# Designing a nanobody against NosA

The target is the type III export apparatus protein NosA from Vibrionaceae.

Target sequence: MLDQMMKSLAVTLGVEDFIASNNGSYDIEVDQMSLTIRKQSSWLVWETVLPFQFEQHLNYQQEQALKHCMQLSLKTLRNAQSTLTVDHNNQLMVQGKMSMVNAAQEEFYSQLSQHVNLVAQFSDLLEHQSVNHSVNHRVWIP

Starting nanobody (both chains are numbered sequentially): QVQLQESGGGLVQAGGSLRLSCAASGNPLGLLRRGWYRQAPGKEREFVAAINIFGSANYADSVKGRFTISRDNAKNTVYLQMNSLKPEDTAVYYCASGRGKYWGQGTQVTVSS

Predicted structure:
């Protein structure tokens, strides 16, 4: 059950219990990025929207950032259940899932950890796309 | 607001070990990734190690196998165990959180040959 898995997660992380929304989903903030966790049929699904909106015209820097994200996504294909995709609002996102049947808490924990790491790396690659990108002080975070 | 305080730096002979600590003040803001960066004189700040709230760690290639990052969520503290230290590890080591939003003041590590 998702609620029990989220309760166990909070204990392991040493934080207060997470509170589900009315629809049973969990919306939490990890490292200043959103993370939504929900049940869909027999699947546990987690997702993060990235700060990249597809527009009719992408400039060169946007195209390069997207290319690097796709290259990174390919390198992680074997180990991660989280993949790069696009949501209904044309925003880039990372989504993962696992079966609730025989779901192990350790697997859930491991997949969320990999998801958060991927999101951080994608976000770093995309942050070079701001109007004043790269002229400000940079902090390298892999 | 998160405040970060490093400790454990100092002078050590090559081949020696040090353990750095980074304590966060107040509410840890839950789920923030914690990391270590370093800056040697005349060089740009470089990544050393980071650990997410779930315990997954990443390391710069130059320190893999020698340094170990860990966290104690109950104490809001992150540790960097530095073994087999080399003179090129000499730098000011900074604790960071929130993808670089919060920084400590830094602690000097000096490795003599």
């Amino acid at each position: 059950m998702l609620d029990q898995m989220m309760k166990s997660l909070a204990v392991t992380l040493g934080v207060e219990d997470f509170i589900a929304s009315n629809n049973g989903s969990y919306d939490i903030e990890v490292d200043q990025m959103s993370l939504t966790i929900r049940k869909q049929s027999s699947w546990l699904v987690w997702e993060t929207v990235l700060p990249f909106q597809f527009e009719q015209h992408l400039n060169y820097q946007q195209e390069q950032a997207l290319k690097h994200c796709m290259q990174l996504s390919l390198k992680t294909l074997r180990n991660a259940q989280s993949t790069l995709t696009v949501d209904h609002n044309n925003q880039l996102m990372v989504q993962g899932k696992m079966s609730m049947v025989n779901a192990a808490q350790e697997e859930f924990y491991s997949q969320l950890s990999q998801h958060v790491n991927l999101v951080a790396q994608f976000s770093d690659l995309l942050e070079h796309q701001s109007v004043n990108h790269s002229v400000n002080h940079r902090v390298w975070i892999p | 607001q998160v405040q970060l305080q490093e400790s454990g730096g100092g002078l050590v002979q090559a081949g020696g070990s040090l353990r750095l600590s980074c304590a966060a003040s107040g509410n840890p803001l839950g789920l923030l990734r914690r990391g270590w960066y370093r800056q040697a004189p005349g060089k740009e700040r470089e990544f050393v190690a980071a650990i997410n709230i779930f315990g997954s760690a990443n390391y710069a290639d130059s320190v893999k196998g020698r340094f170990t990052i860990s966290r104690d969520n109950a104490k809001n503290t992150v540790y960097l165990q530095m073994n087999s230290l080399k003179p090129e590890d000499t730098a000011v080591y900074y604790c960071a959180s929130g993808r670089g939003k919060y920084w400590g003041q830094g602690t000097q590590v000096t490795v003599s040959s």

Every structure and binding outcome described here is a computational prediction, not a measurement.

## Round 1: Gly30Asp, Arg33Ile, Ile53Val, Phe54Pro

Problem: Is predicted binding worse or better with these four substitutions in the binder's CDR1 and CDR2 loops?

Solution: Worse. Neither this variant nor the starting design can be placed reliably on the target, so no contact explains the drop. The starting design remains the best so far.

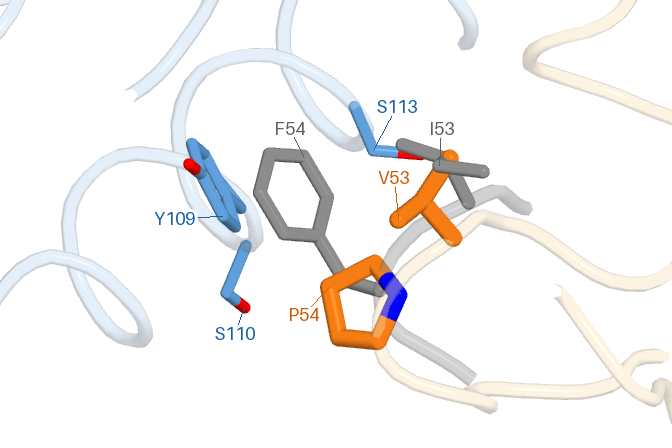
Phe54Pro and Ile53Val near target Tyr109, Ser110 and Ser113, with the old binder laid onto the new pose (old side chains gray, new ones orange, target residues blue). Only one of the repeated predictions is pictured each time, with dashes for its possible hydrogen bonds; the description keeps to bonds found in a majority of the models.

## Round 2: Leu31Ile, Leu32Phe, Ile53Gly, Asn58Arg

Problem: True or false: relative to the starting design, these CDR1 and CDR2 substitutions would favor binding.

Solution: False; predicted binding is about the same. The variant does take up a defined position. Its Ile31 lies against target Leu13, Val15 and Val30, its Phe32 against target Gln32, and its Arg58 against target Pro142, while its Gly53 backbone hydrogen-bonds to target Asp31. These contacts bring no net gain, and the substitutions are dropped.

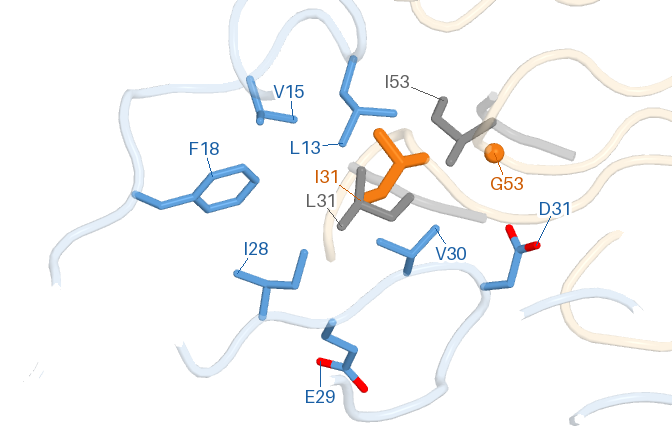
Leu31Ile and Ile53Gly with target Leu13, Val15, Val30 and Asp31.

## Round 3: Gly55Gln, Arg99Phe

Problem: Is predicted binding preserved with Gly55Gln in CDR2 and Arg99Phe in CDR3?

Solution: Yes, essentially preserved. The binding position is still uncertain, so neither side chain has an identifiable partner. The starting design stays.

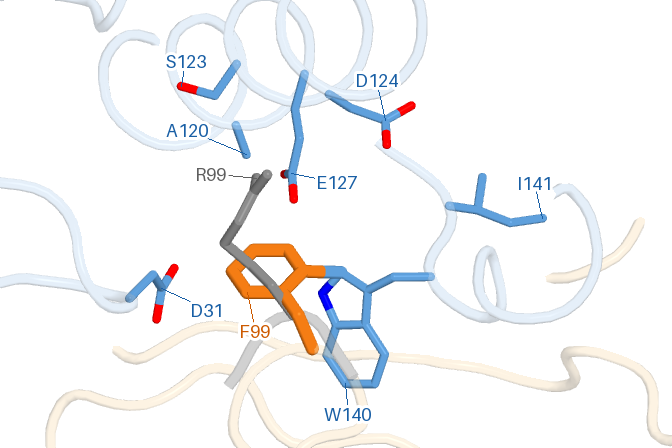
Arg99Phe with target Asp31, Ser123, Glu127 and Trp140.

## Round 4: Leu32Thr, Ile53Arg, Phe54Tyr, Gly100Tyr

Problem: Does this variant, altered in all three CDRs, show enhanced predicted affinity over the starting design?

Solution: No, diminished. Three hydrophobic residues become more polar and a glycine gains a ring, but without a dependable model of the complex the cause is unclear. None is kept.

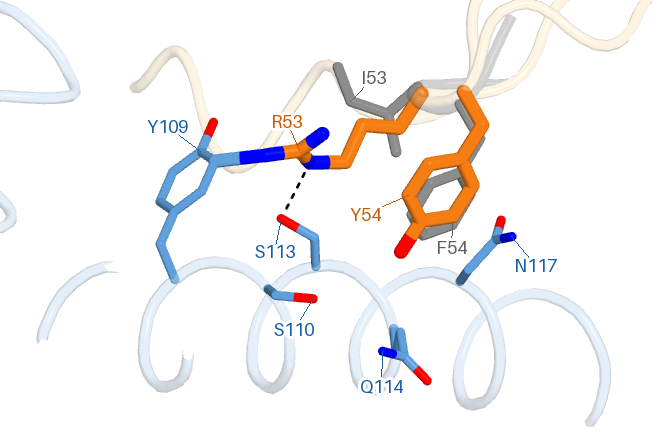
Phe54Tyr and Ile53Arg near target Tyr109, Ser113 and Asn117, with the old binder laid onto the new pose.

## Round 5: Phe54Gln

Problem: Is the CDR2 variant Phe54Gln predicted to be worse at binding than the starting design?

Solution: Yes, worse. There are again no trustworthy contacts, but because this substitution comes alone, it suggests that the aromatic ring offers something a polar amide cannot. Phe54 stays.

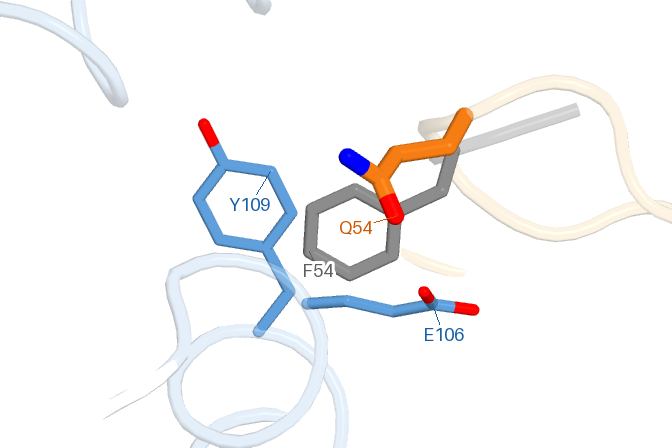
Phe54Gln near target Glu106 and Tyr109, with the old binder laid onto the new pose.

## Round 6: Arg33Glu, Asn52His

Problem: Is modelled binding worse or better with Arg33Glu in CDR1 and Asn52His in CDR2?

Solution: Worse. One reverses a charge and the other replaces an amide with a ring. The complex remains ill-defined, their effects cannot be separated, and both are dropped.

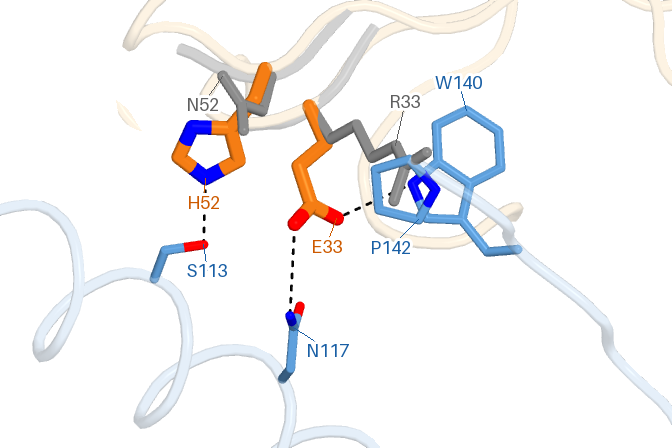
Arg33Glu and Asn52His near target Ser113, Asn117 and Trp140, with the old binder laid onto the new pose.

## Round 7: Ser56Arg

Problem: True or false: relative to the starting design, Ser56Arg in CDR2 would favor binding.

Solution: False; it is predicted to disfavor binding. A long, positive side chain may suit this position poorly, though no reliable contacts show why. The starting design still leads.

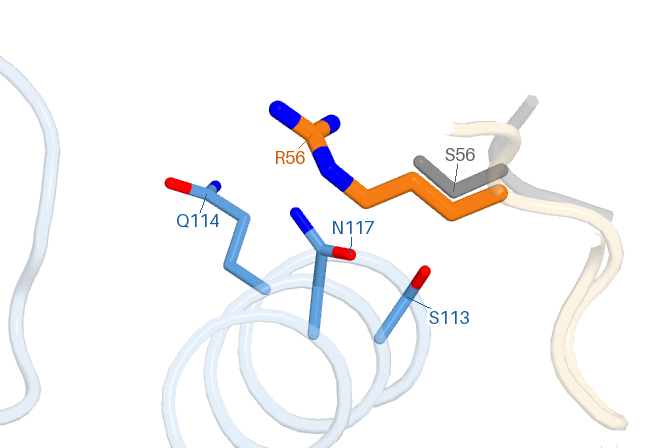
Ser56Arg with target Ser113, Gln114 and Asn117.

## Round 8: Leu32Gln

Problem: Is predicted binding preserved in the CDR1 variant Leu32Gln?

Solution: Preserved and greatly improved. The binder now settles into a defined position. Its Leu31 makes a backbone-to-backbone hydrogen bond with target Asp31, and its Phe54 rests on target Leu13, Tyr109, Leu112, Ser113 and Val116.

The new glutamine only grazes target Asp31 and Gln32, so its own contacts do not explain the gain. Leucine may simply have been ill suited to this polar spot. This variant becomes the best design so far.

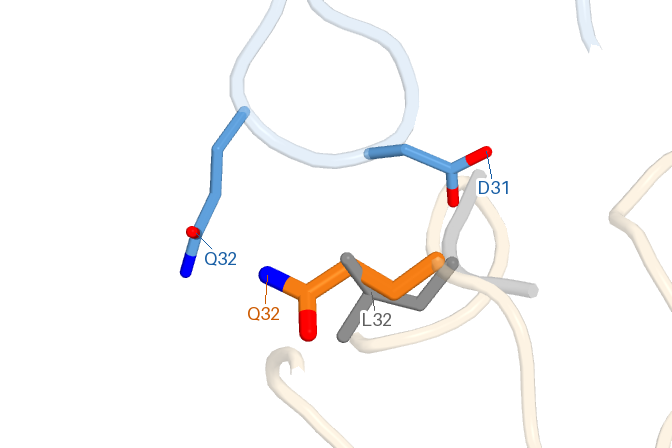
Leu32Gln with target Asp31 and Gln32.

## Round 9: Leu31Phe, Phe54Tyr

Problem: Do Leu31Phe and Phe54Tyr enhance predicted affinity over the best design so far?

Solution: No, it is sharply diminished. The binder no longer has a dependable position, leaving no support for the backbone bond at its residue 31 or the packing at its residue 54. A bulkier residue could crowd the first site, or a hydroxyl could be unwelcome in the largely hydrophobic second. Both are dropped.

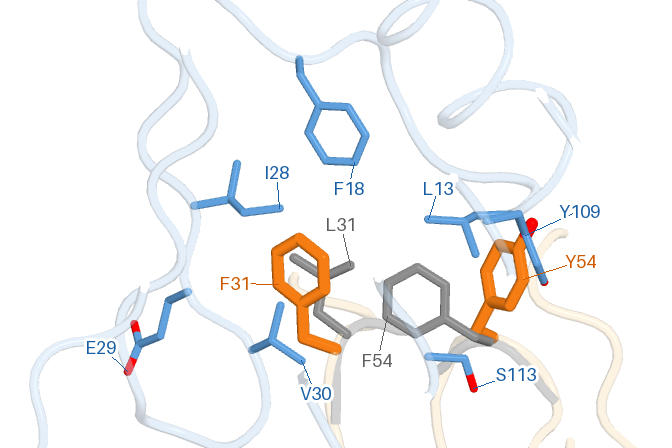
Phe54Tyr and Leu31Phe near target Leu13, Phe18, Val30 and Tyr109, with the variant laid onto the earlier design's pose.

## Round 10: Arg33Lys

Problem: Is the CDR1 variant Arg33Lys predicted to be worse at binding than the best design so far?

Solution: No, it's better. Arginine hydrogen-bonded to target Asn117 and lay against Trp140. Lysine instead rests on target Pro142 and hydrogen-bonds to its backbone, while the binder's backbone bond to target Asp31 survives.

Binder Leu31, Ile53 and Arg99 gain contact with target Phe18, Val30 and Asp31, respectively, although binder Phe54 loses its backbone bond to target Tyr109 and its contact with Val116. The slimmer side chain may let the loops seat more comfortably. Lys33 is carried forward.

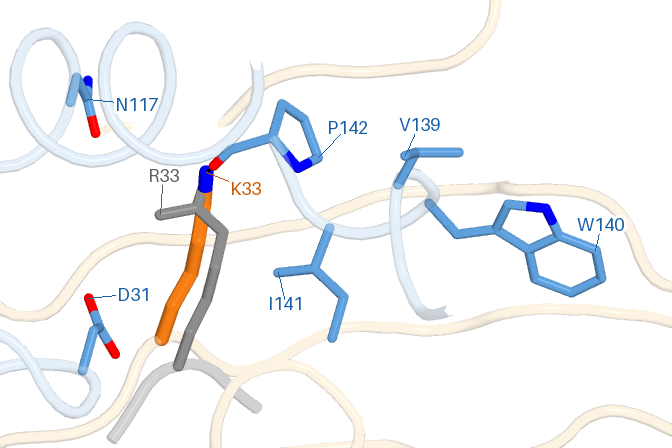
Arg33Lys with target Asp31, Asn117, Trp140 and Pro142.

## Round 11: Gly30Ser, Ser56Asp

Problem: Is computed binding worse or better with Gly30Ser in CDR1 and Ser56Asp in CDR2?

Solution: Better. Binder Ser56 only brushed target Ser113 and Asn117, whereas aspartate, a good acceptor, hydrogen-bonds to Ser113. Binder residue 30 remains peripheral, near target Leu13 and Val15. Binder Leu31 trades target Phe18 for Val15, and binder Asn73 leaves target Leu13. The new bond is a plausible contributor, but the substitutions come as a pair, and both are kept.

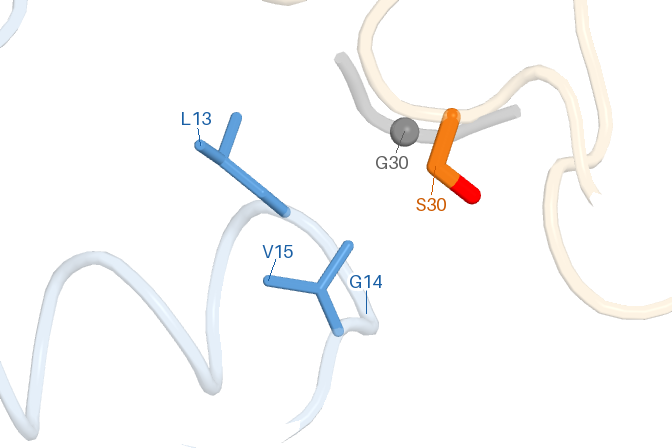
Gly30Ser with target Leu13, Gly14 and Val15.

## Round 12: Gln32Ala, Lys33Ile, Gly98Ala, Lys101Asp

Problem: True or false: relative to the best design so far, these CDR1 and CDR3 substitutions would favor binding.

Solution: True, by prediction. Binder Ile33 rests on target Val116, a suitably hydrophobic partner, where lysine had most recently lain against Trp140. It keeps the backbone bond to target Asp31, and binder Ala32 adds another. Binder residues 98 and 101 still make only glancing contact.

The binder also shifts, bringing its Pro28 and Leu29 onto target Val15. Its Leu31 loses that contact and its backbone bond, and its Ile53 leaves target Val30. No single substitution can take the credit, and all four go forward.

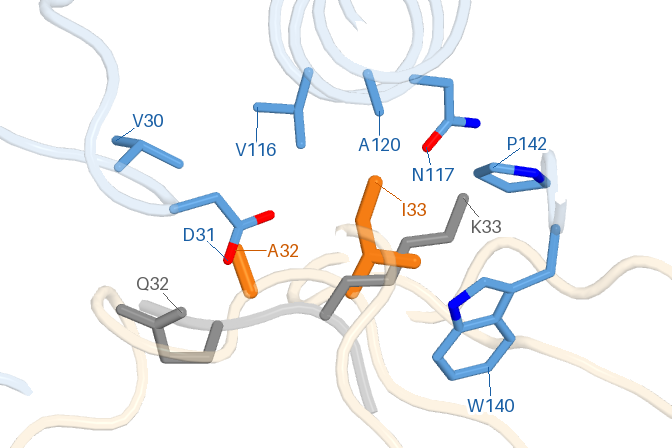
Lys33Ile and Gln32Ala with target Asp31, Val116 and Trp140.

## Round 13: Ile53Tyr

Problem: Is predicted binding preserved in the CDR2 variant Ile53Tyr?

Solution: No, it's greatly reduced. Tyrosine keeps isoleucine's contact with target Leu13 and even hydrogen-bonds to that residue's backbone. However, binder Tyr37 loses its bond to the backbone of target Val139, and binder Arg99 leaves target Met33. Accommodating the larger ring seems to cost more elsewhere than it gains locally. Ile53 stays.

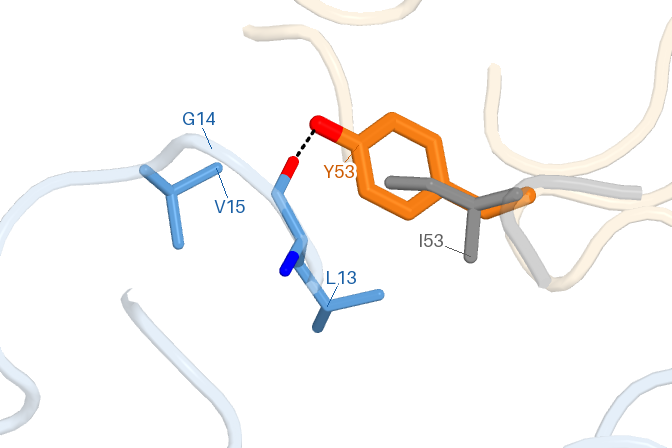
Ile53Tyr with target Leu13, Gly14 and Val15.

## Round 14: Ala32Lys, Arg34Met

Problem: Does the CDR1 variant with Ala32Lys and Arg34Met show enhanced predicted affinity over the best design so far?

Solution: Yes, enhanced. Binder Lys32 lies against target Asp31, replacing alanine's backbone bond. The opposite charges may help, although no salt bridge appears. Binder Arg34 only skimmed target Trp140, and methionine has no consistent partner.

The binder shifts again: its Pro28 and Leu29 let go, its Leu31 regains target Val15 and the backbone bond to target Asp31, and its Ile33 also settles against that aspartate. Either substitution could be responsible, and both are kept.

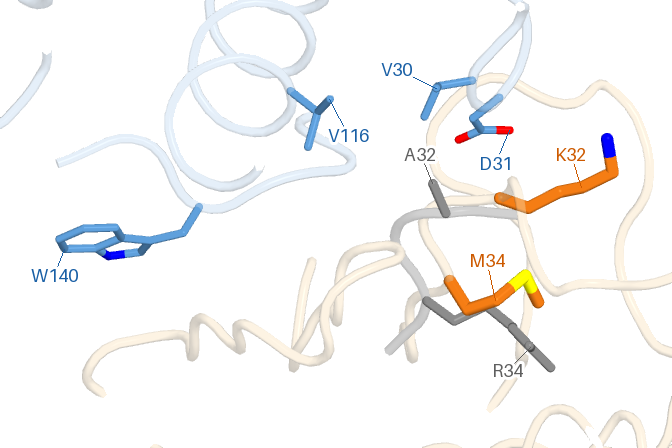
Ala32Lys and Arg34Met with target Val30, Asp31, Val116 and Trp140.

## Round 15: Asp56Gly

Problem: Is the CDR2 variant Asp56Gly expected to be worse at binding than the best design so far?

Solution: Yes, much worse. Glycine can hydrogen-bond to target Ser113 only through its backbone, and the binder moves. Despite some new hydrophobic contacts, its Ile33 loses the backbone bond to target Asp31, its Phe47 leaves target Arg138, and its Asn52 no longer nestles against target Asn117. The aspartate side chain probably helps hold CDR2 in place, and it stays.

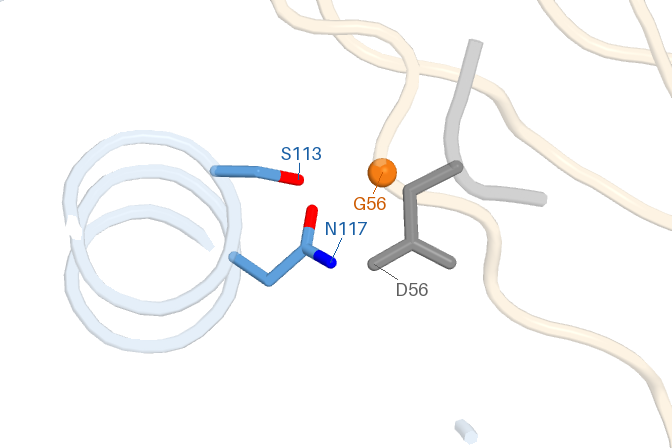
Asp56Gly with target Ser113 and Asn117.

## Round 16: Ala98Pro

Problem: Is predicted binding worse or better with Ala98Pro in CDR3?

Solution: Far worse. The alanine backbone hydrogen-bonds to target Asp31 and Arg138, whereas proline only leans on target Val139. Proline has no backbone NH and restricts the loop's shape, which likely explains the lost bonds. The binder shifts, gaining contacts with target Leu13, Trp140 and Ile141, but its framework Tyr37 and Phe47 stop pressing against target Arg138. Ala98 stays.

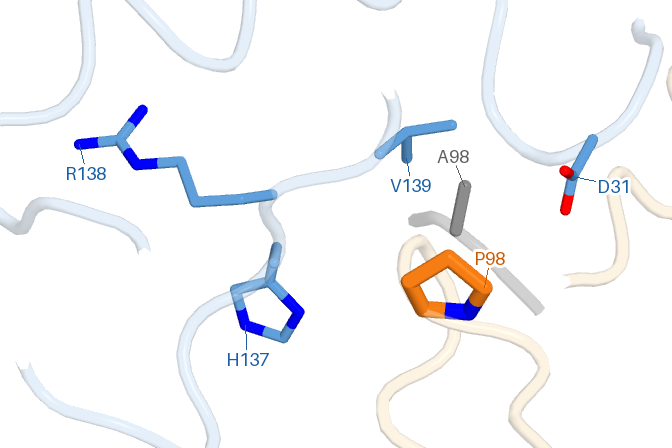
Ala98Pro with target Asp31, Arg138 and Val139.

## Round 17: Phe54Leu

Problem: True or false: relative to the best design so far, Phe54Leu in CDR2 would favor binding.

Solution: False; it is predicted to strongly disfavor binding. Leucine still touches target Leu13, Tyr109, Leu112 and Ser113, but misses Leu9, which phenylalanine reaches. Binder Leu31 loses target Val15 and binder Tyr37 loses target Arg138, while new contacts with target Val116 and Trp140 do not compensate. Together with Phe54Gln, this suggests that the pocket needs the ring's size and shape as well as its hydrophobicity. Phe54 stays.

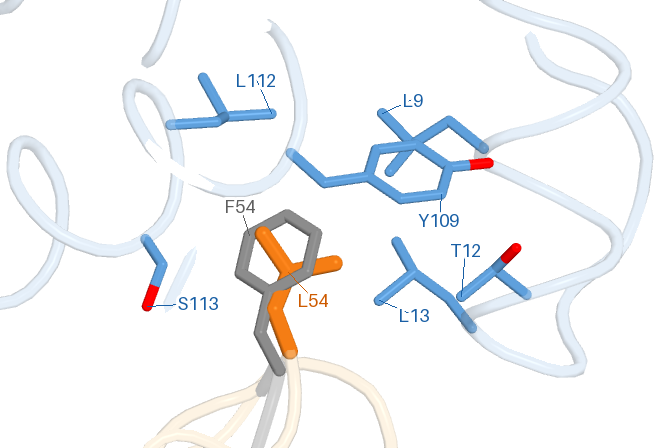
Phe54Leu with target Leu9, Leu13, Tyr109, Leu112 and Ser113.

## Round 18: Leu31Met, Ile33Leu

Problem: Is modelled binding preserved with Leu31Met and Ile33Leu in CDR1?

Solution: No, it's greatly reduced. Both residues keep their backbone bonds to target Asp31 and gain neighbors: methionine adds target Leu13 and Phe18, and leucine adds target Met33. Yet binder Tyr37 loses its bond to the backbone of target Arg138, and binder Phe47 leaves target Arg138 and Trp140 for Ile141. The altered CDR1 packing may disturb the framework's grip. Neither is kept.

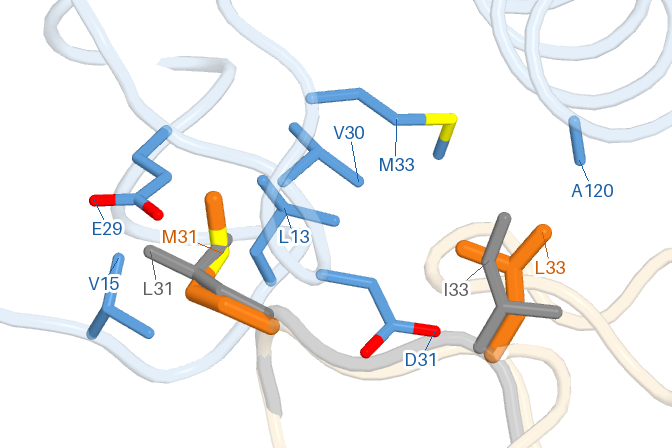
Leu31Met and Ile33Leu with target Leu13, Val15, Asp31 and Met33.

## The resulting design

The best design overall comes from round 14. It carries Gly30Ser, Leu32Lys, Arg33Ile, Arg34Met, Ser56Asp, Gly98Ala and Lys101Asp, has a confidently modelled interface, and is predicted to bind far better than the starting nanobody.

Final sequence: QVQLQESGGGLVQAGGSLRLSCAASGNPLSLKIMGWYRQAPGKEREFVAAINIFGDANYADSVKGRFTISRDNAKNTVYLQMNSLKPEDTAVYYCASARGDYWGQGTQVTVSS

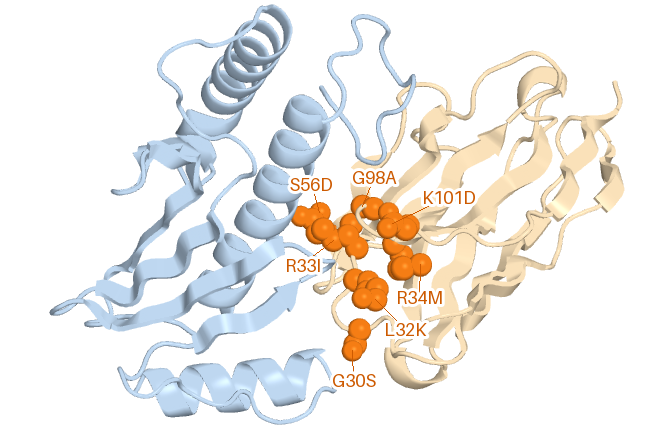
The final complex, with the target pale blue, the binder pale orange and side chains that differ from the start as orange spheres.

## What NosA wants from a binder

On the target's helices, the predictions favor phenylalanine at binder position 54, filling the pocket of target Leu9, Leu13, Tyr109, Leu112 and Ser113, with a compact hydrophobic Ile53 beside it. They also favor short polar side chains nearby: binder Asp56 bonds to target Ser113, and binder Asn52 to target Ser113 and Asn117.

Around target Asp31, the favored designs offer backbone hydrogen bonds, from binder Leu31, Ile33, Ala98 and Arg99 in the final model. Binder position 32 appears to prefer a polar or small residue to leucine, and position 33 does better with lysine than arginine, with isoleucine in the best design. Binder Arg99 also forms a salt bridge with target Glu127.

The target's loop from Arg138 to Trp140 is held by framework Tyr37, Phe47 and Trp103 and by the CDR3 backbone. Several large predicted losses coincide with a loosening of this grip, even when the substitution lies elsewhere.

The predictions argue against tyrosine at binder position 53, leucine or glutamine at 54, glycine or arginine at 56, and proline at 98. The pairs Leu31Phe with Phe54Tyr and Leu31Met with Ile33Leu also fare poorly. Extra local contacts appear worthwhile only when the rest of the interface stays seated.